Our target is the protein ApaG from Oceanospirillales, possibly just one domain of it: MTDTCPHPVKIDVVTEYLPHESEPNESEFVFRYTITITNESNQTIKLLSRHWIITDGENQVEHIQGDGVVGQQPSIAPGTSYTYSSGCILPTPVGSMYGSYQMQAKDGQLFNAPITPFTLAVPNIVH

We start from this nanobody: QVQLQESGGGLVQAGSSLRLACAATGSIRRFLIMGWYRQAPGKQRGMVAIIYLGGTPYYADSVKGRFTISRDNAKNTVYLQMNSLKPEDTATYYCHAENPVRIGLSSTDDDYWGQGTQVTVSS

Folding the sequences together gives this model.
């Protein structure tokens, strides 16, 4: 919980490169990301939509905006979490993602929960 | 349009096994991720297992070691083998399929759900 956020939401991201799904010779690098959204406020919040900004290693950028996550708009009770997994296909062995979720508090107030940038990378890439 | 059809649910005793199947039909047949989610009364729908196109699986901790997900890409079908079933596995099981973002194509994050199949595990 931070003093500067009226709707404290903690977002934790775990990523994993999936070598058996990837085709590096065809410039296909597949990553799983697993998101855990923790409601640290005292109100139930509902996830309405997501906005992702995804950048590959050649600075190509993709914006994705859509309702829910994995086809769901979960309601997250105070002190509880919601976890989901999905994936991203990059044409480069390194890239990044960031964005936000649009949330709705119990009183109907809309707010954004920011997702700080995280890296998608093939392990052991040394420059 | 895409349809996901689940089968294989039922009522069984604790310790029994069940095998669920979900066949995808329609205009989109190649999904990067297919999987199973479940929802018990009063709870949110949660991931049980997912499997990527090349066969890489991922499991919820609560089912790891008991459940096995597999897919047959020629039949566009995903399976969930559920062993050592417990009463807490009782839920409606839903098939899910998605194509996540691919940079460089005009991508949409499309996903689809089946209608669900009931699994009830009695003690």
């Amino acid at each position: 919980m931070t003093d500067t956020c009226p709707h404290p939401v903690k977002i934790d991201v775990v990523t994993e490169y999936l070598p058996h799904e990837s085709e590096p010779n065809e410039s296909e690098f597949v990553f799983r990301y697993t998101i855990t959204i923790t409601n640290e406020s005292n109100q139930t919040i509902k996830l309405l939509s997501r906005h992702w900004i995804i950048t590959d290693g050649e600075n190509q950028v993709e914006h994705i905006q859509g309702d829910g996550v994995v086809g769901q708009q979960p309601s997250i009770a105070p002190g509880t979490s919601y976890t989901y997994s999905s994936g991203c296909i990059l044409p480069t062995p390194v890239g990044s993602m960031y964005g936000s979720y649009q949330m709705q508090a119990k009183d109907g107030q809309l707010f954004n929960a920011p997702i700080t940038p995280f890296t998608l990378a093939v392990p052991n890439i040394v420059h | 349009q895409v349809q996901l059809q689940e089968s294989g649910g039922g009522l069984v005793q604790a310790g029994s096994s069940l095998r669920l199947a979900c066949a995808a039909t329609g205009s989109i047949r190649r999904f990067l991720i297919m999987g199973w989610y479940r929802q018990a009364p009063g709870k949110q729908r949660g991931m049980v297992a997912i499997i990527y196109l090349g066969g890489t699986p991922y499991y919820a901790d609560s089912v790891k070691g008991r459940f096995t997900i597999s897919r047959d890409n020629a039949k566009n079908t995903v399976y969930l083998q559920m062993n050592s079933l417990k009463p807490e596995d009782t839920a409606t099981y839903y098939c899910h399929a998605e194509n996540p973002v691919r940079i460089g194509l005009s991508s949409t994050d499309d996903d689809y759900w089946g209608q669900g199949t009931q699994v009830t595990v009695s003690s």

Residues are numbered sequentially along each chain, not by an antibody scheme. Every structure and change in binding here comes from computation and may be mistaken.

The nanobody lies across the target's strands. Its CDR2 gathers around target E21, on a short helix, and reaches target L18 and R32. CDR3 makes backbone hydrogen bonds to target I89 and salt bridges to target E28 and R50. CDR1 and the framework add further contacts. Each mutant is compared with its parent, the best design so far.

## Mutant 1: the CDR2 turn

We begin with L53→M/G54→P, where both original residues hydrogen-bond to target E21 through their backbones. Predicted affinity decreases. The new residues only graze E21, and binder Y52 loses target R32 and S86. Proline has no amide hydrogen to donate and restricts the backbone, which probably disturbs the turn.

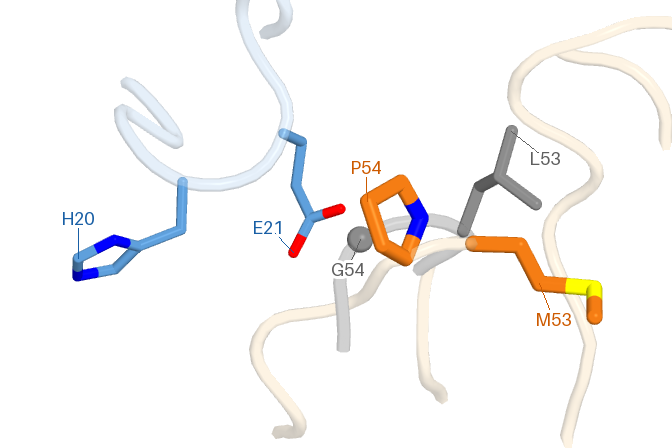
L53→M/G54→P near target H20 and E21, with old side chains gray, new ones orange and target residues blue. Only one of the repeated predictions is pictured each time, with dashes for its possible hydrogen bonds; the discussion ignores those that don't recur across predictions.

## Mutant 2: positions 52 and 101

Next is Y52→A/V101→F. The tyrosine rests against target L18, E21 and R32 and hydrogen-bonds to the S86 backbone; the valine meets target I54 and I64 and pairs backbones with I89. Predicted affinity drops sharply. No reliable binding arrangement emerges, so we can only speculate that alanine leaves a hole or phenylalanine crowds the site.

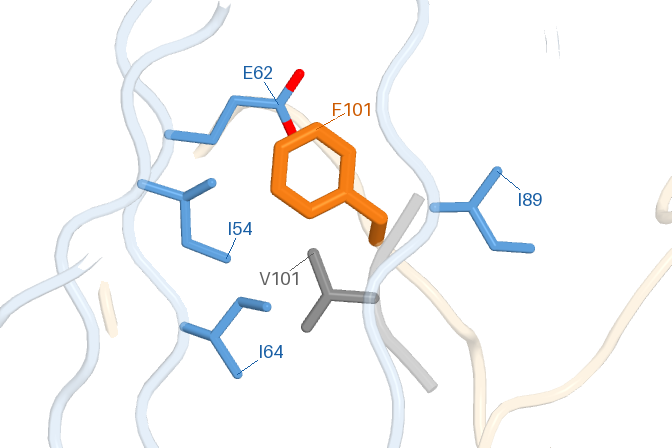
V101→F, with target I54, E62, I64 and I89.

## Mutant 3: positions 56 and 109

In T56→I/D109→E, we replace a CDR2 threonine hydrogen-bonded to target E21 and a CDR3 aspartate paired with target R50. The result is a large decrease in predicted affinity. Glutamate keeps the salt bridge and reaches target S86, but isoleucine leaves E21, and binder G55 lets go too. The missing hydroxyl is the likelier culprit.

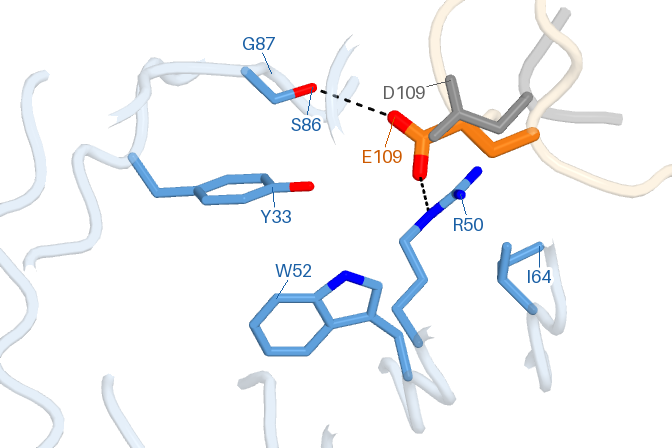
D109→E, with surrounding target residues including R50 and S86.

## Mutant 4: positions 52 and 54

Y52→K/G54→Q changes the ring over target L18, E21 and R32, and the glycine bonded to E21. Again predicted affinity falls steeply. Lysine finds a salt bridge with target E16 and glutamine touches H20, but the nanobody shifts and binder G55 and T56 lose their backbone bonds to E21. A new charge pair apparently cannot replace that anchoring.

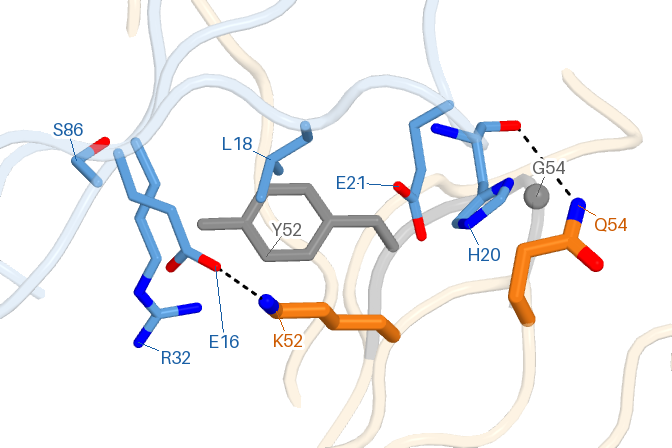
Y52→K/G54→Q, with target E16, L18, H20, E21, R32 and S86.

## Mutant 5: positions 58 and 102

Now take Y58→R/R102→T. The CDR2 tyrosine lies against target R32 and S85, while the CDR3 arginine pairs with target E28 and touches I89. Predicted affinity is much lower. The nanobody moves, leaving both replacements with only glancing contacts. An arginine facing target R32 may be repelled, and threonine cannot supply the salt bridge.

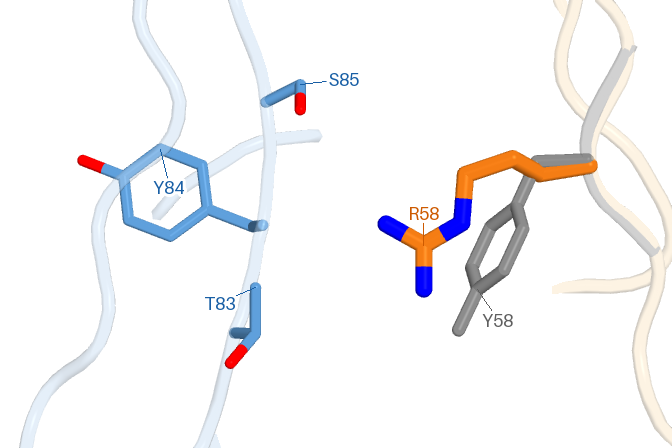
Y58→R near target T83, Y84 and S85, with the old binder overlaid on the new pose.

## Mutant 6: positions 33 and 98

Both sites in I33→T/E98→D face target S86: the CDR1 isoleucine packs there, and the CDR3 glutamate makes a hydrogen bond. Predicted affinity decreases greatly. Aspartate retains that bond, but threonine makes no lasting contact, and binder Y52 loses its own bond to S86. Shortening both side chains may leave this strand poorly covered.

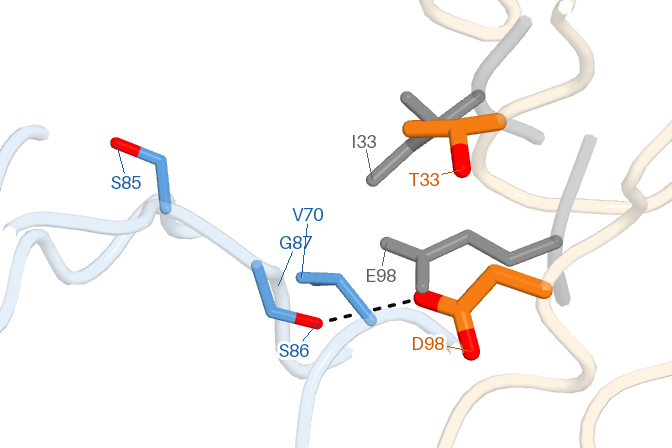
I33→T/E98→D, with target V70, S85, S86 and G87.

## Mutant 7: positions 52 and 111

Y52→F/D111→N removes the hydroxyl from the tyrosine bonded to target S86, and the charge from a CDR3 aspartate bonded to the target G71 backbone. Predicted affinity increases, and this becomes the parent. Phenylalanine keeps target L18, E21 and R32 and adds V30; asparagine settles against target V70 and G71. Better packing may outweigh the lost hydrogen bonds, including binder V101's to target I89, though we cannot divide the credit.

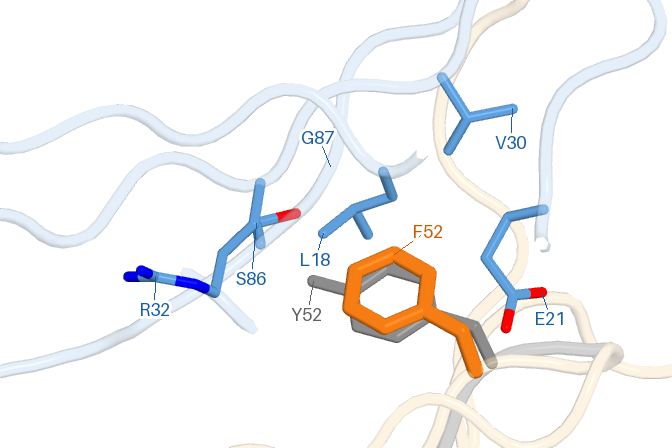
Y52→F, with target L18, E21, V30, R32, S86 and G87.

## Mutant 8: positions 58 and 103

Then comes Y58→F/I103→F. In this parent the tyrosine touches target R32; the CDR3 isoleucine meets target I54, E62 and P91 and pairs backbones with I89. Predicted affinity rises, so we carry both substitutions forward. Binder F58 adds target T34. F103 gives up the backbone bond but spreads onto target D56, Q60 and L90. Both patches seem to accommodate a broad, nonpolar ring.

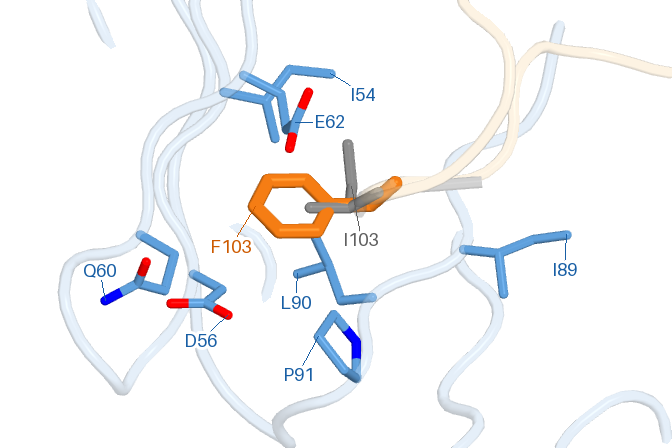
I103→F, with target I54, D56, Q60, E62, I89, L90 and P91.

## Mutant 9: CDR1

With L32→T/I33→T, we change the residues lying against target I89 and S86, respectively. Predicted affinity takes a large fall. Neither threonine keeps a steady contact, although binder V101 gains backbone bonds to target G87 and I89. Threonine is probably too small and polar to fill this space.

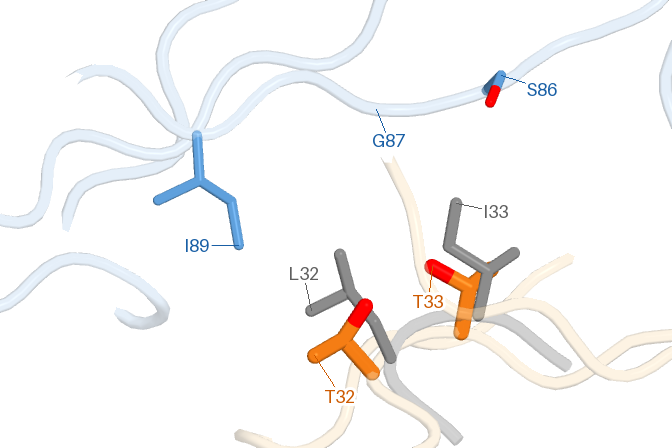
L32→T/I33→T, with target S86, G87 and I89.

## Mutant 10: positions 50 and 58

I50→Y/F58→Q alters a CDR2 isoleucine that just brushes target R32 and S85, and the ring against target R32 and T34. Here predicted affinity decreases sharply. Tyrosine contacts R32 and hydrogen-bonds to S85, while glutamine bonds to R32. Yet the packing against T34 disappears, and binder H96 and W113 lose contacts with target V70. The added polar bonds may be a poor trade for that fit.

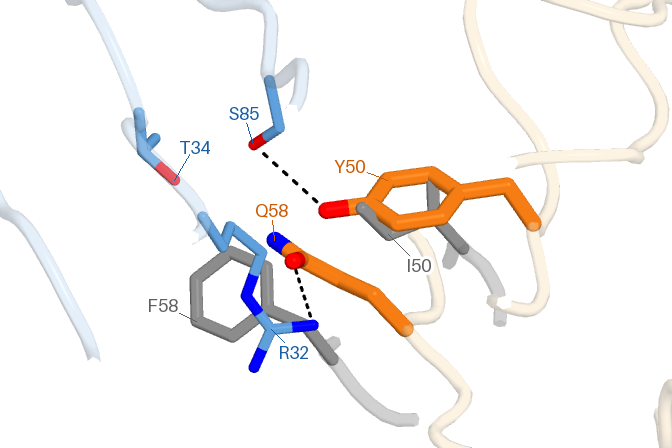
I50→Y/F58→Q, with target R32, T34 and S85.

## Mutant 11: positions 52 and 100

Consider F52→M/P100→N. The ring spans target L18, E21, V30 and R32, and the CDR3 proline sits against target G87. The mutant's predicted affinity is far lower. Methionine retains only L18 and E21, and asparagine has no stable partner. A flexible chain probably covers less than the ring, and losing proline may loosen CDR3.

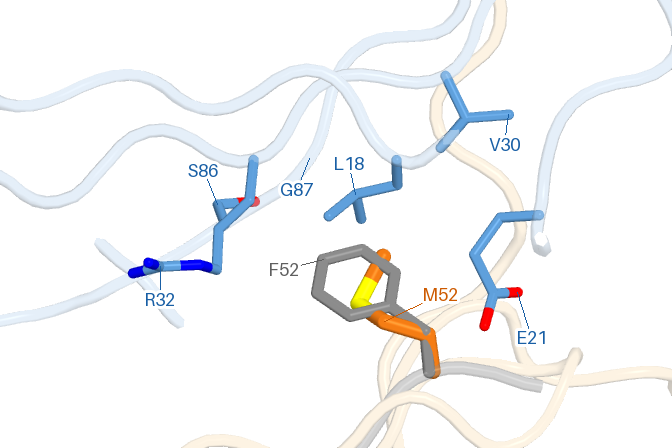
F52→M, with target L18, E21, V30, R32, S86 and G87.

## Mutant 12: positions 100 and 104

P100→V/G104→R replaces that proline against target G87 and a CDR3 glycine that skims target E62. Predicted affinity goes down. Valine nevertheless adds target I89, and arginine forms a salt bridge with target D56 while reaching Q60 and E62. These contacts do not explain the decrease; perhaps the loop's shape depends on proline or glycine.

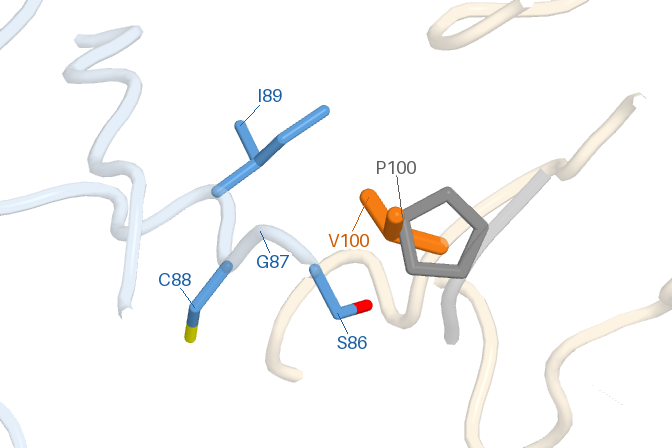
P100→V, with target S86, G87, C88 and I89.

## Mutant 13: positions 54 and 110

G54→K/D110→E changes the glycine whose backbone bonds to target E21 and a CDR3 aspartate with no steady target contact. We get an increase in predicted affinity, and a new parent. Lysine preserves the backbone bond, lies along target H20 and E21, and forms a salt bridge with E23. Glutamate still makes no steady contact, so lysine is the likelier contributor, its charge suiting this acidic stretch.

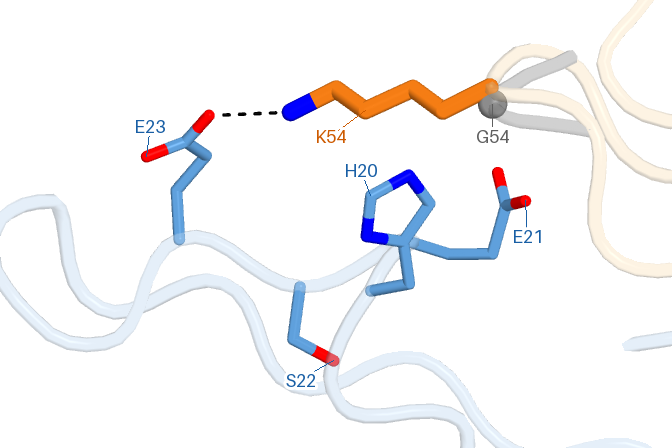
G54→K, with target H20, E21, S22 and E23.

## Mutant 14: positions 58 and 109

In F58→D/D109→H, the original ring covers target R32 and T34, and the original aspartate pairs with target R50. Predicted affinity declines. Binder D58 gains a salt bridge to R32 but loses T34, while H109 offers R50 only a hydrogen bond. Framework Y37 also leaves target Y84 and S85. Lost packing and the lost R50 charge pair could both matter.

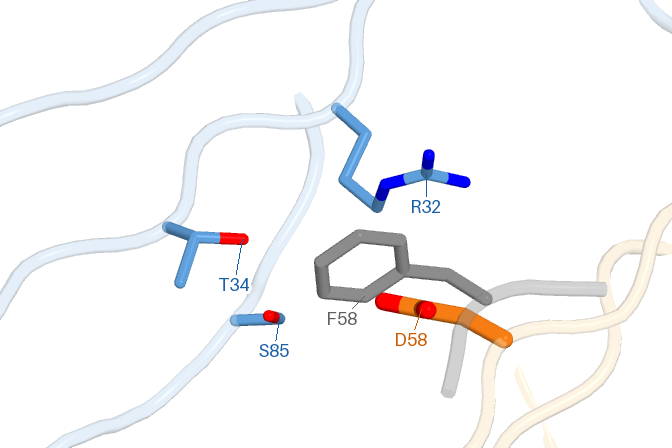
F58→D, with target R32, T34 and S85.

## Mutant 15: positions 52 and 104

F52→Y/G104→Y restores the hydroxyl to the ring over target L18, E21, V30 and R32, and enlarges the glycine beside target E62. This lowers predicted affinity. Binder Y52 regains the S86 bond but loses V30, and Y104 reaches target D56, Q60 and P91. Framework contacts with target Y82, Y84 and S85 disappear. Either substitution might disturb how the nanobody sits.

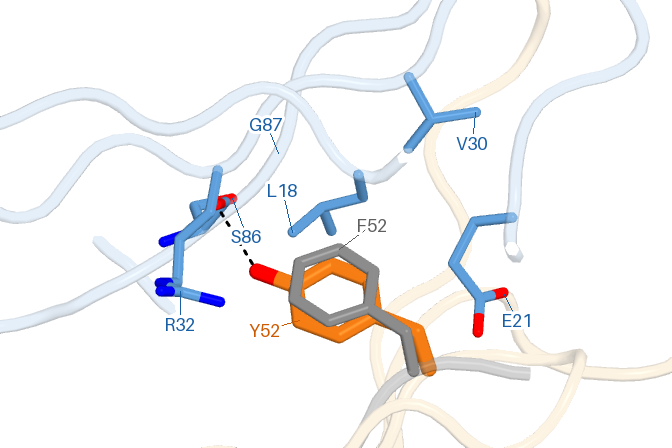
F52→Y, with target L18, E21, V30, R32, S86 and G87.

## Mutant 16: positions 58 and 98

F58→D/E98→D replaces the ring against target R32 and T34 and shortens the glutamate bonded to target S86. Predicted affinity decreases. The S86 bond survives and D58 pairs with R32, but T34 is lost, as are binder Y37's contacts with target Y84 and S85. The same losses accompanied F58→D earlier, suggesting that charge cannot stand in for the ring.

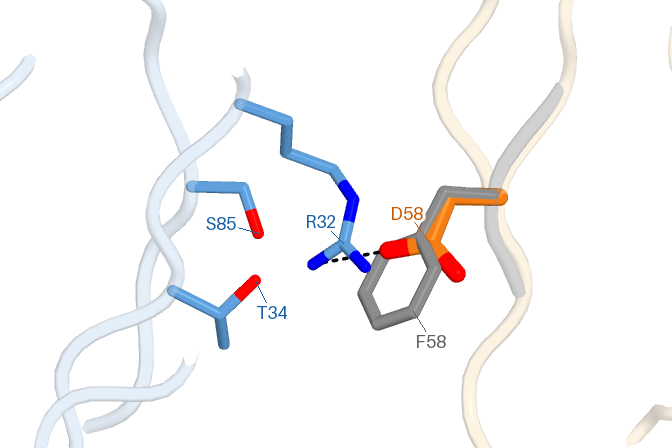
F58→D, with target R32, T34 and S85.

## What this target wants

The best design is mutant 13, carrying Y52→F/G54→K/Y58→F/I103→F/D110→E/D111→N. Its interface is confidently modelled, and its predicted affinity is far above the starting design's.

Here is its sequence: QVQLQESGGGLVQAGSSLRLACAATGSIRRFLIMGWYRQAPGKQRGMVAIIFLKGTPFYADSVKGRFTISRDNAKNTVYLQMNSLKPEDTATYYCHAENPVRFGLSSTDENYWGQGTQVTVSS

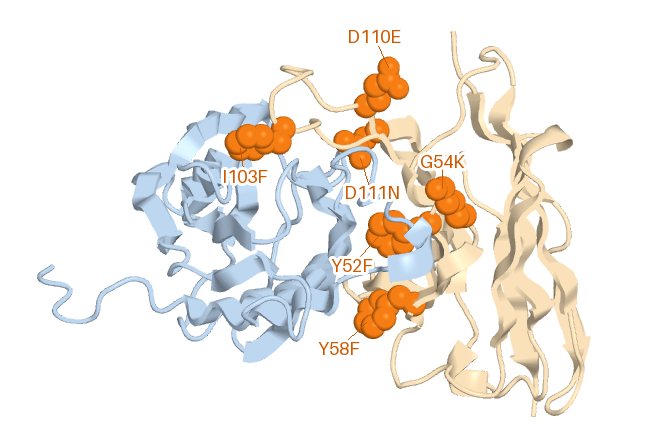
The final complex, with the target pale blue, the binder pale orange and side chains that differ from the start as orange spheres.

Because substitutions came in pairs, our lessons about single positions are inferences. The predictions favor phenylalanine at binder 52, over target L18, V30 and R32; at 58, against target R32 and T34; and at 103, among target I54, L90 and P91. They favor a CDR2 turn that keeps its hydrogen bonds to target E21, with threonine at 56 and lysine at 54 reaching target E23.

The favored designs also keep hydrophobic L32 and I33 in CDR1, E98 at target S86, and R102 and D109 opposite target E28 and R50. Neutral asparagine at binder 111 suits target V70 and G71.

The predictions discourage nonaromatic residues at binder 52 and 58, proline at 54, threonine at 32 and 33, and replacing binder P100 or G104. A new salt bridge or hydrogen bond is generally not favored when it costs ring packing or the hold on target E21.